# Designing a nanobody against a thioredoxin domain-containing protein

The target is a thioredoxin domain-containing protein from Flavobacteriaceae, possibly just one domain of it. Its binding site is a patch of loops, with some strand and helix, mixing hydrophobic side chains with polar groups.

Target sequence: MKLKRKYIFILLLLPLVFSSCKSSQQTIVKATEEIPYFTFYRLDHHRFVKDDFDTERIKFILYFNSECDHCQKQARWLKKEMRENPTAFKDLEMIFISFEEMSMIASFRDKYQFNQSNITFLQDSRLTFADKFGVGSFPSILIYSKDSKLIKKFEGETKVEEILPFIK

The binder is a 120-residue nanobody, numbered sequentially along its chain rather than by an antibody scheme.

Starting sequence: EVQLVESGGGLVQAGGSLRLSCAASGFTFSILGTTWYRQAPGKEREWVAAIISSGTTRYADSVKGRFTISRDNSKNTVYLQMNSLKPEDTAVYYCNVLVKLRGGPMQLYWGQGTQVTVSS

Predicted structure:
Amino acid sequence: MKLKRKYIFILLLLPLVFSSCKSSQQTIVKATEEIPYFTFYRLDHHRFVKDDFDTERIKFILYFNSECDHCQKQARWLKKEMRENPTAFKDLEMIFISFEEMSMIASFRDKYQFNQSNITFLQDSRLTFADKFGVGSFPSILIYSKDSKLIKKFEGETKVEEILPFIK
Amino acid sequence: EVQLVESGGGLVQAGGSLRLSCAASGFTFSILGTTWYRQAPGKEREWVAAIISSGTTRYADSVKGRFTISRDNSKNTVYLQMNSLKPEDTAVYYCNVLVKLRGGPMQLYWGQGTQVTVSS
């Protein structure tokens, strides 16, 4: 029984603190049902805000770190699928975002040749993405509908065949 | 499991200084970035400052020139030096730490917060 009022059952340890140490524990954060307000920056330093999304496209949002092996694997899988099945992604609005320096973000774009016009690279300069979008891992992929409603969240590297049903 | 301990809050007169600490401990991990937030009563949480693993620091306009974020990697501790404090800096200050766990994905952790009160 793991209800809050029963956390005192651990009499040999910190009896009440187990249930109240939420701030010291890994937070399980749910992705937001709607795209929140945010301010991110394009690699040319222009602002990118919620109103800049294309209302006619499904949004594919990748939160990454270029030095993370799991993110590098995700990039290789995405590029392979885009090469082998180019029509699967052409109608998406794709956002690839990282808190890294813009030069590192650009290097990641160039290394994997993510040059399609429907891909926008953004810097999360304030490290706010995880909190605002409700994610806790790299990589994370969020799929939002044309109406900016959450369709699916993936935490950790995910095979593209598992993603395809959610982007049509 | 990673645990965060925030400390250094308190009551100070306007113009004074405080240094907040955010110490991370627990299983084997490395810190990729630390962010300070604050929340005043009745207001939304506000981003204050961040430091990433490269050592780059970033500040909200409202605190630039007054606050300095720094880290001591040997102690897995991030500091927020707050100088020239104003009554509007009164808030609960929270640290948020992005860690890389041994053999695992990256994880985000929040501290419980430390109260800063600046009297006029």

All structures and binding effects here are computed, not measured. Each step mutates the parent sequence, meaning the best design so far, and is compared with it. Mutations are always in the binder.

## Step 1: G104L and Q107S

In CDR3, Gly104 grazes the target's His70, and Gln107 its Gly136 and Ser137. Are G104L and Q107S expected to increase affinity?

No; little change is expected, and the parent sequence stays. Leu104 finds no steady partner and Ser107 only brushes target Gln26 and Gly136, so weak contacts seem to replace weak contacts.

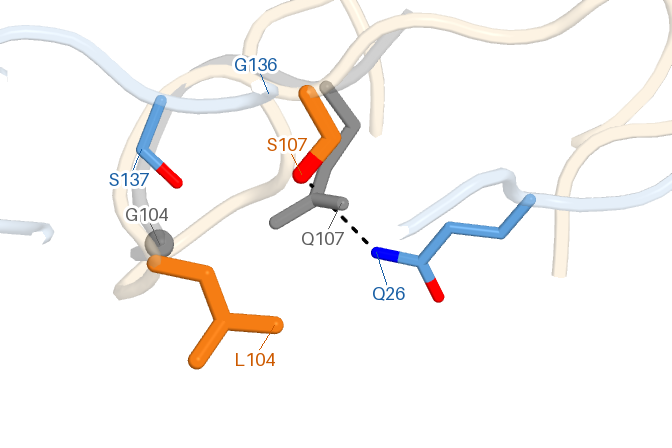
G104L and Q107S near target Gln26, Gly136 and Ser137, with old side chains gray, new ones orange and the target blue. Here and below, any dashes link polar atoms that lie close in one sampled model; the description keeps to bonds found in a majority of the models.

## Step 2: I52W

Ile52 in CDR2 rests against the target's Phe99 and Leu127. Does I52W improve or worsen predicted binding?

It worsens it greatly. Trp52 reaches Glu67 and Phe99 but leaves Leu127. The binder shifts, and its Trp47 and Thr56 lose hydrogen bonds, suggesting that the indole is too bulky.

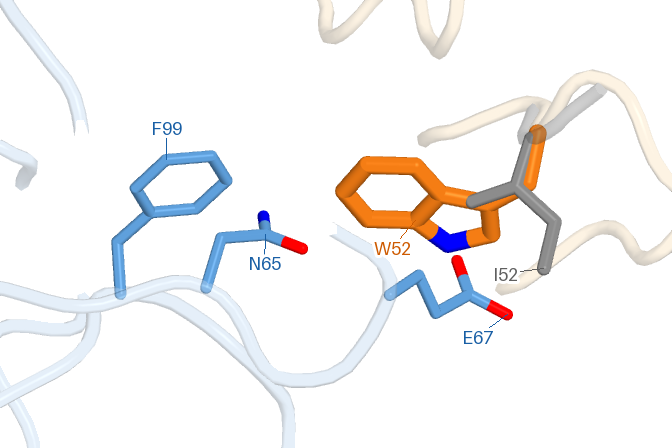
I52W with target Asn65, Glu67 and Phe99.

## Step 3: T56A and L98M

Thr56 in CDR2 hydrogen-bonds to the target's Glu101, while Leu98 in CDR3 touches its Phe99 and Phe138. T56A with L98M: keep or toss?

Keep; predicted binding improves, making this the parent sequence. Ala56 still touches Glu101, without the hydrogen bond, and Met98 retains Phe99. Binder Leu32 gains Phe138, and Met106 gains Tyr63 and Gly136. Better hydrophobic packing may be responsible, but neither mutation can be credited alone.

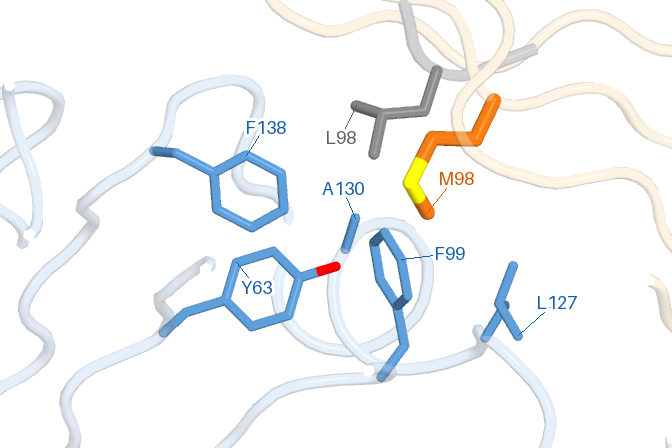
L98M with target Tyr63, Phe99, Leu127 and Phe138.

## Step 4: Q107R

Gln107 has no steady target partner here. After Q107R, is the binder predicted to bind more or less avidly?

Less avidly, so the mutation is dropped. Arg107 lies against target Gln26, while binder Leu32 loses Phe138. That trade may be unfavorable in this version of the loop.

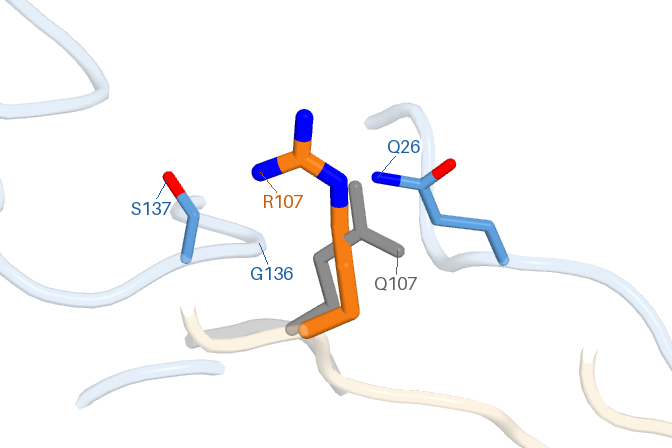
Q107R with target Gln26, Gly136 and Ser137.

## Step 5: I52F and M106I

Ile52 contacts the target's Phe99 and Leu127. Met106 in CDR3 touches its Tyr63, Gly136 and Phe138, with a backbone hydrogen bond to Gly136. Which way does predicted affinity move with I52F and M106I?

Downward. Phe52 keeps both partners, but binder Arg58 loses its hydrogen bonds to the target backbone. Ile106 keeps its backbone bond and touches Ser137 and Phe138, but misses Tyr63. Crowding at 52, shorter reach at 106, or both could be responsible.

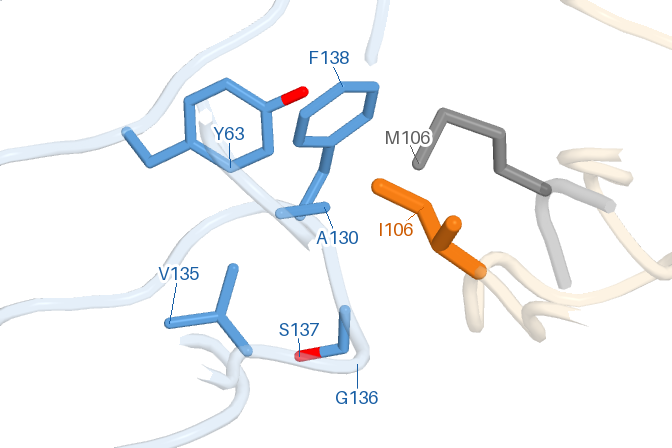
M106I with target Tyr63, Gly136, Ser137 and Phe138.

## Step 6: L32Y and R58S

Leu32 in CDR1 touches the target's Phe138. Arg58 in CDR2 hydrogen-bonds to the backbone of its Phe99 and Ser125 and forms a salt bridge with Glu101. Do L32Y and R58S hurt predicted binding?

Yes, badly. Tyr32 has no stable contact, Ser58 merely skims Ser125 and Arg126, and the binder repositions. Serine is too short to replace arginine's polar network, a likely cost, though Tyr32 may contribute.

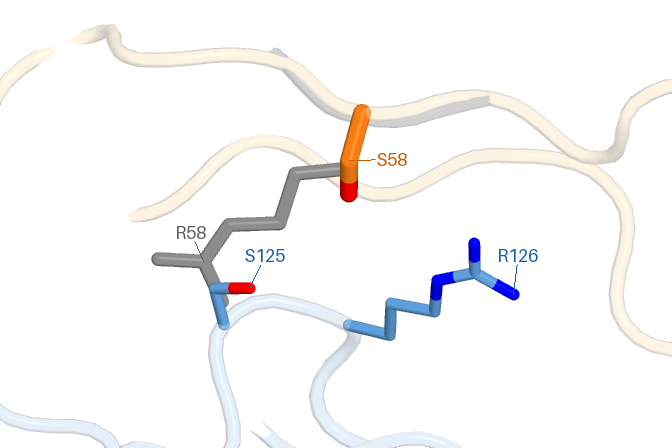
R58S with target Ser125 and Arg126.

## Step 7: M106F

Met106 lies against the target's Tyr63, Gly136 and Phe138. Is M106F expected to increase affinity?

Yes, an increase is expected, and this becomes the parent sequence. Phe106 keeps those partners and the Gly136 backbone bond, adding Ala130, Val135 and Ser137. Binder Gly104 gains a backbone hydrogen bond with Phe138, although Leu32 loses that residue. The ring probably fills this largely hydrophobic pocket more completely.

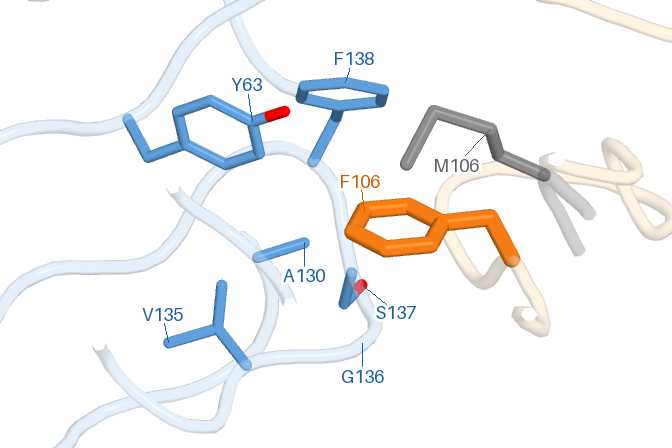
M106F with target Tyr63, Ala130, Val135 and Phe138.

## Step 8: I52Y

Ile52 still sits against the target's Phe99 and Leu127. Can you tell whether I52Y improves or worsens predicted binding?

It worsens it sharply. Tyr52 keeps both partners and hydrogen-bonds to the Ser125 backbone, but the binder moves and its Arg58 loses the bonds to Phe99 and Ser125. The larger side chain seems to displace a valuable neighbor.

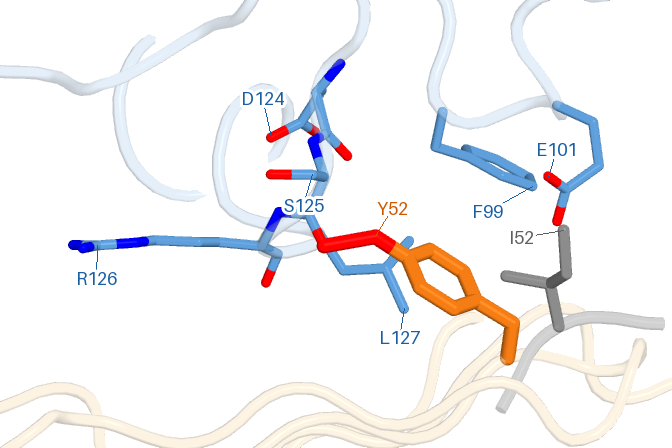
I52Y with target Phe99, Ser125 and Leu127.

## Step 9: A56L

Ala56 touches the target's Glu101. A56L: keep or toss, binding-wise?

Toss; predicted binding worsens. Leu56 hardly reaches Glu101 and Gln123, the binder shifts, and its Arg58 again loses its bonds to the target backbone. A branched, greasy side chain may suit this polar edge poorly.

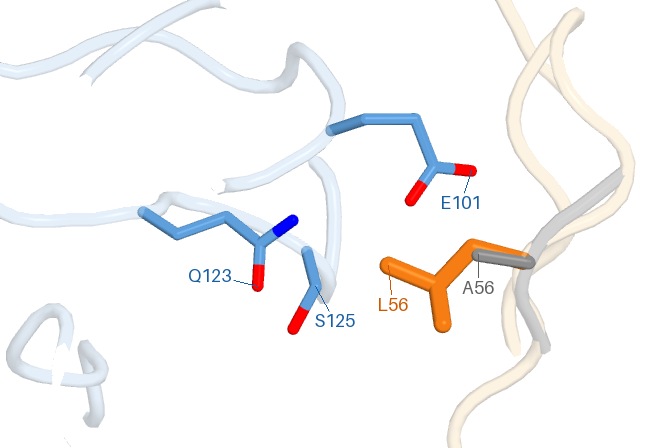
A56L with target Glu101, Gln123 and Ser125.

## Step 10: Q107E and L108H

In CDR3, Gln107 now hydrogen-bonds to the target's Gln26, and Leu108 rests on its Ala130 and Asp131. After Q107E and L108H, is modelled binding more or less avid?

Far less avid. Glu107 has no lasting contact, His108 only grazes the target, and the binder moves, losing the bond between its Gly104 and target Phe138. Either polar replacement could be unseating the loop.

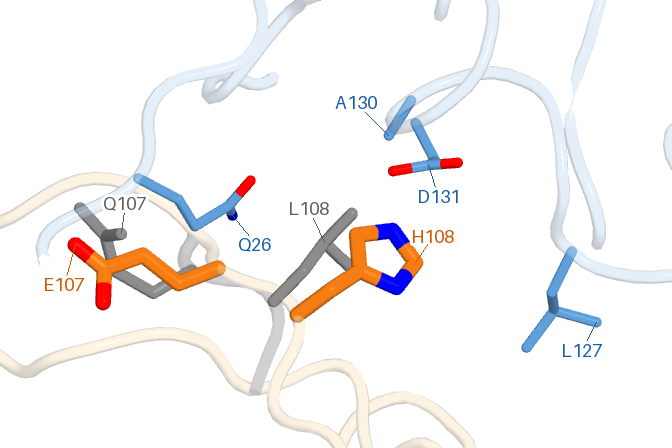
Q107E and L108H with target Gln26, Ala130 and Asp131.

## Step 11: F106T

Phe106 occupies the target pocket lined by Tyr63, Ala130 and Val135 through Phe138. Which direction does predicted affinity move with F106T?

Steeply downward. Thr106 keeps only the backbone bond with Gly136, and binder Gly104 loses its bond with Phe138. Small, polar threonine presumably leaves the pocket empty.

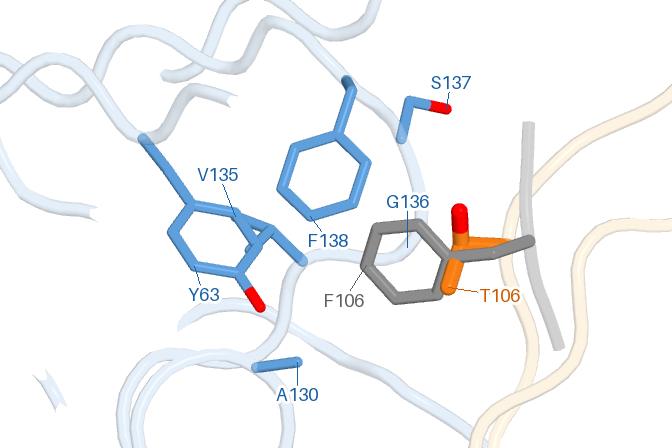
F106T with target Tyr63, Ala130, Gly136 and Phe138.

## Step 12: R58N and F106I

Arg58 links the target's Phe99, Ser125 and Glu101, while Phe106 fills the pocket by its Tyr63. Do R58N and F106I hurt predicted binding?

Yes, they hurt it. Asn58 simply touches Ser125. Ile106 retains Gly136 through Phe138 but loses Tyr63, Ala130 and Val135. Both probably lack reach, though their separate costs are unknown.

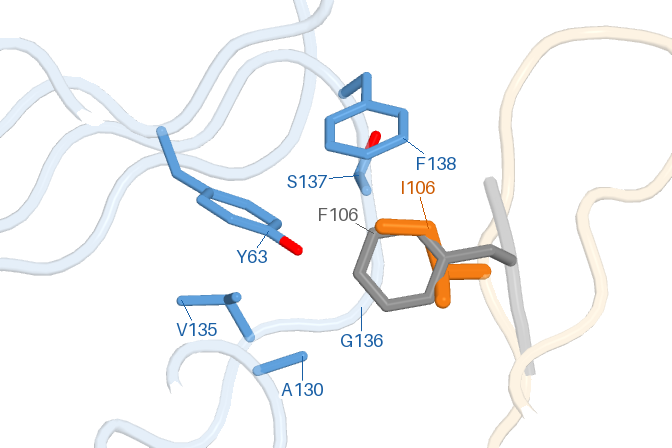
F106I with target Tyr63, Ala130, Val135 and Phe138.

## Step 13: P105R and Q107R

Pro105 in CDR3 brushes the target's Gly136 and Ser137, and Gln107 hydrogen-bonds to its Gln26. Are P105R and Q107R expected to increase affinity?

Yes, an increase is expected, and both enter the parent sequence. Arg105 remains peripheral, Arg107 both bonds to and lies along Gln26, and binder Ser54 gains a hydrogen bond to Glu101. Q107R alone was unfavorable in step 4, so the difference may involve Arg105 or the Phe106 acquired since; the contacts do not settle it.

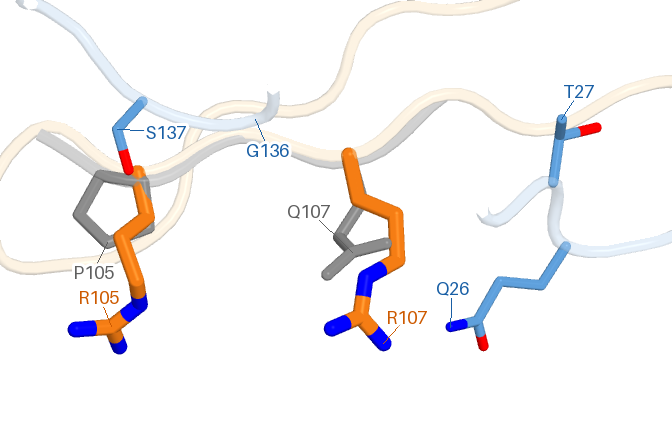
P105R and Q107R with target Gln26, Gly136 and Ser137.

## Step 14: A56H and G104T

Ala56 touches the target's Glu101, and Gly104 shares a backbone hydrogen bond with its Phe138. Do A56H and G104T improve or worsen predicted binding?

Neither; they look neutral and are not retained. His56 still touches Glu101, so size alone seems not to explain step 9. Thr104 keeps the backbone bond and adds His70 and Gly156. At Glu101, binder Arg58 regains a salt bridge while Ser54 loses its bond, perhaps an even trade.

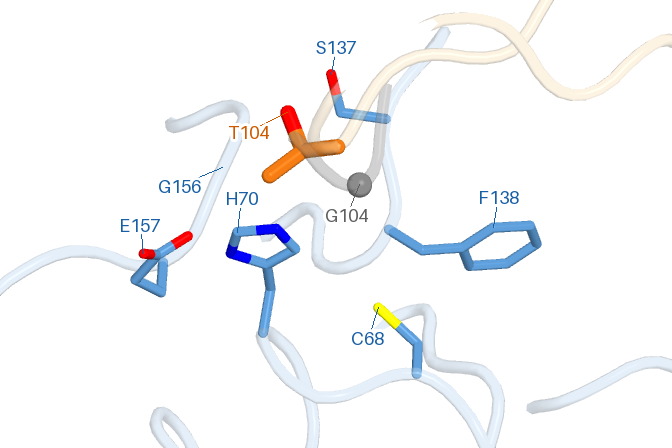
G104T with target His70, Phe138 and Gly156.

## Step 15: G104R and Y109F

Gly104 bonds to the target's Phe138 backbone, and Tyr109 in CDR3 lies against its Gln26. G104R with Y109F: keep or toss?

Either; predicted binding is about the same, so the parent sequence stands. Arg104 keeps the backbone bond, touches His70 and Gly156, and forms a salt bridge with Glu157, while Phe109 loses Gln26. These effects may cancel, or each may be small.

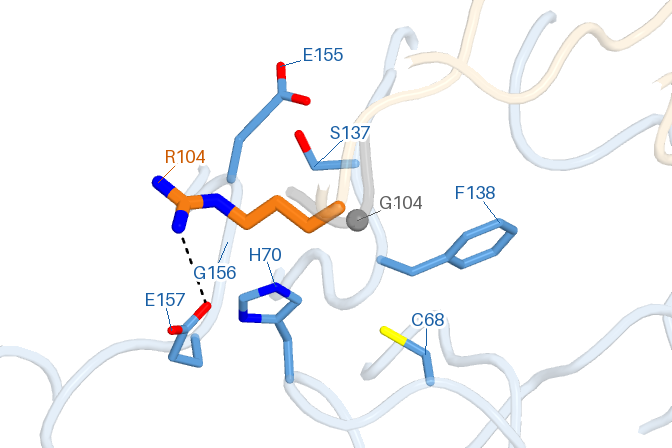
G104R with target His70, Phe138, Gly156 and Glu157.

## Step 16: G104S

Gly104 meets the target's Phe138 through its backbone. After G104S, is the binder predicted to bind more or less avidly?

Apparently neither, and glycine stays. Ser104 preserves the bond and touches His70, suggesting that the side chain here matters little.

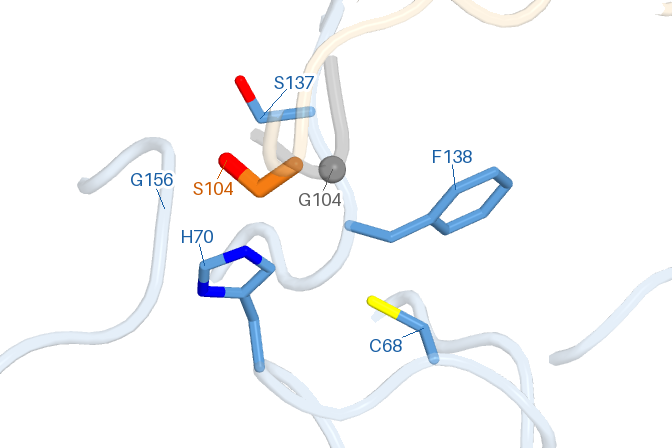
G104S with target His70, Phe138 and Gly156.

## What this target wants from a binder

The best design comes from step 13 and carries T56A, L98M, P105R, M106F and Q107R. Its modelled interface is confident, and its predicted binding is far better than the start's.

Final sequence: EVQLVESGGGLVQAGGSLRLSCAASGFTFSILGTTWYRQAPGKEREWVAAIISSGATRYADSVKGRFTISRDNSKNTVYLQMNSLKPEDTAVYYCNVMVKLRGGRFRLYWGQGTQVTVSS

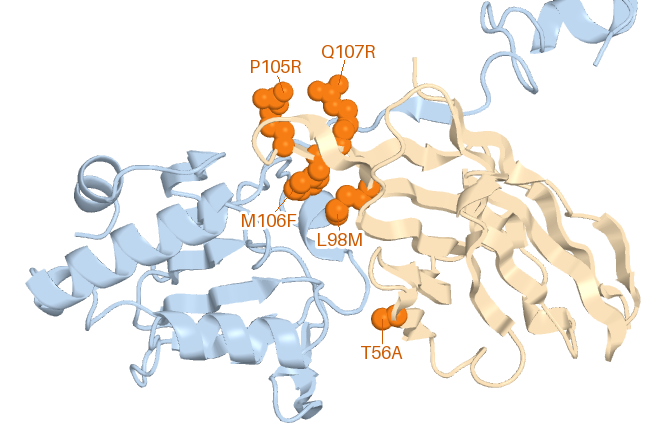
The final complex, with the target pale blue, the binder pale orange and the mutated side chains as orange spheres.

In CDR3, the predictions favor phenylalanine at 106, filling the target pocket around Tyr63, Val135 and Phe138. Backbone hydrogen bonds to the target's Gly136, Phe138 and Thr27 flank it. They also favor retaining Leu108 against target Ala130, and Met98, which arrived with Ala56, against Phe99. Arginine at 107 is supported only alongside Arg105 and Phe106, while position 104 tolerates varied side chains without clear gain.

In CDR2, they favor compact, hydrophobic Ile52 against the target's Phe99 and Leu127, and long, hydrogen-bonding Arg58 reaching the backbone of Phe99 and Ser125. Framework Trp47 holds target Arg126 nearby.

The predictions argue against aromatics at 52, leucine at 56, small polar residues at 106, and the Glu107–His108 pair. Both designs that shorten Arg58 also fare worse, though each carries another mutation. Added contacts appear to offer little when they displace these anchors.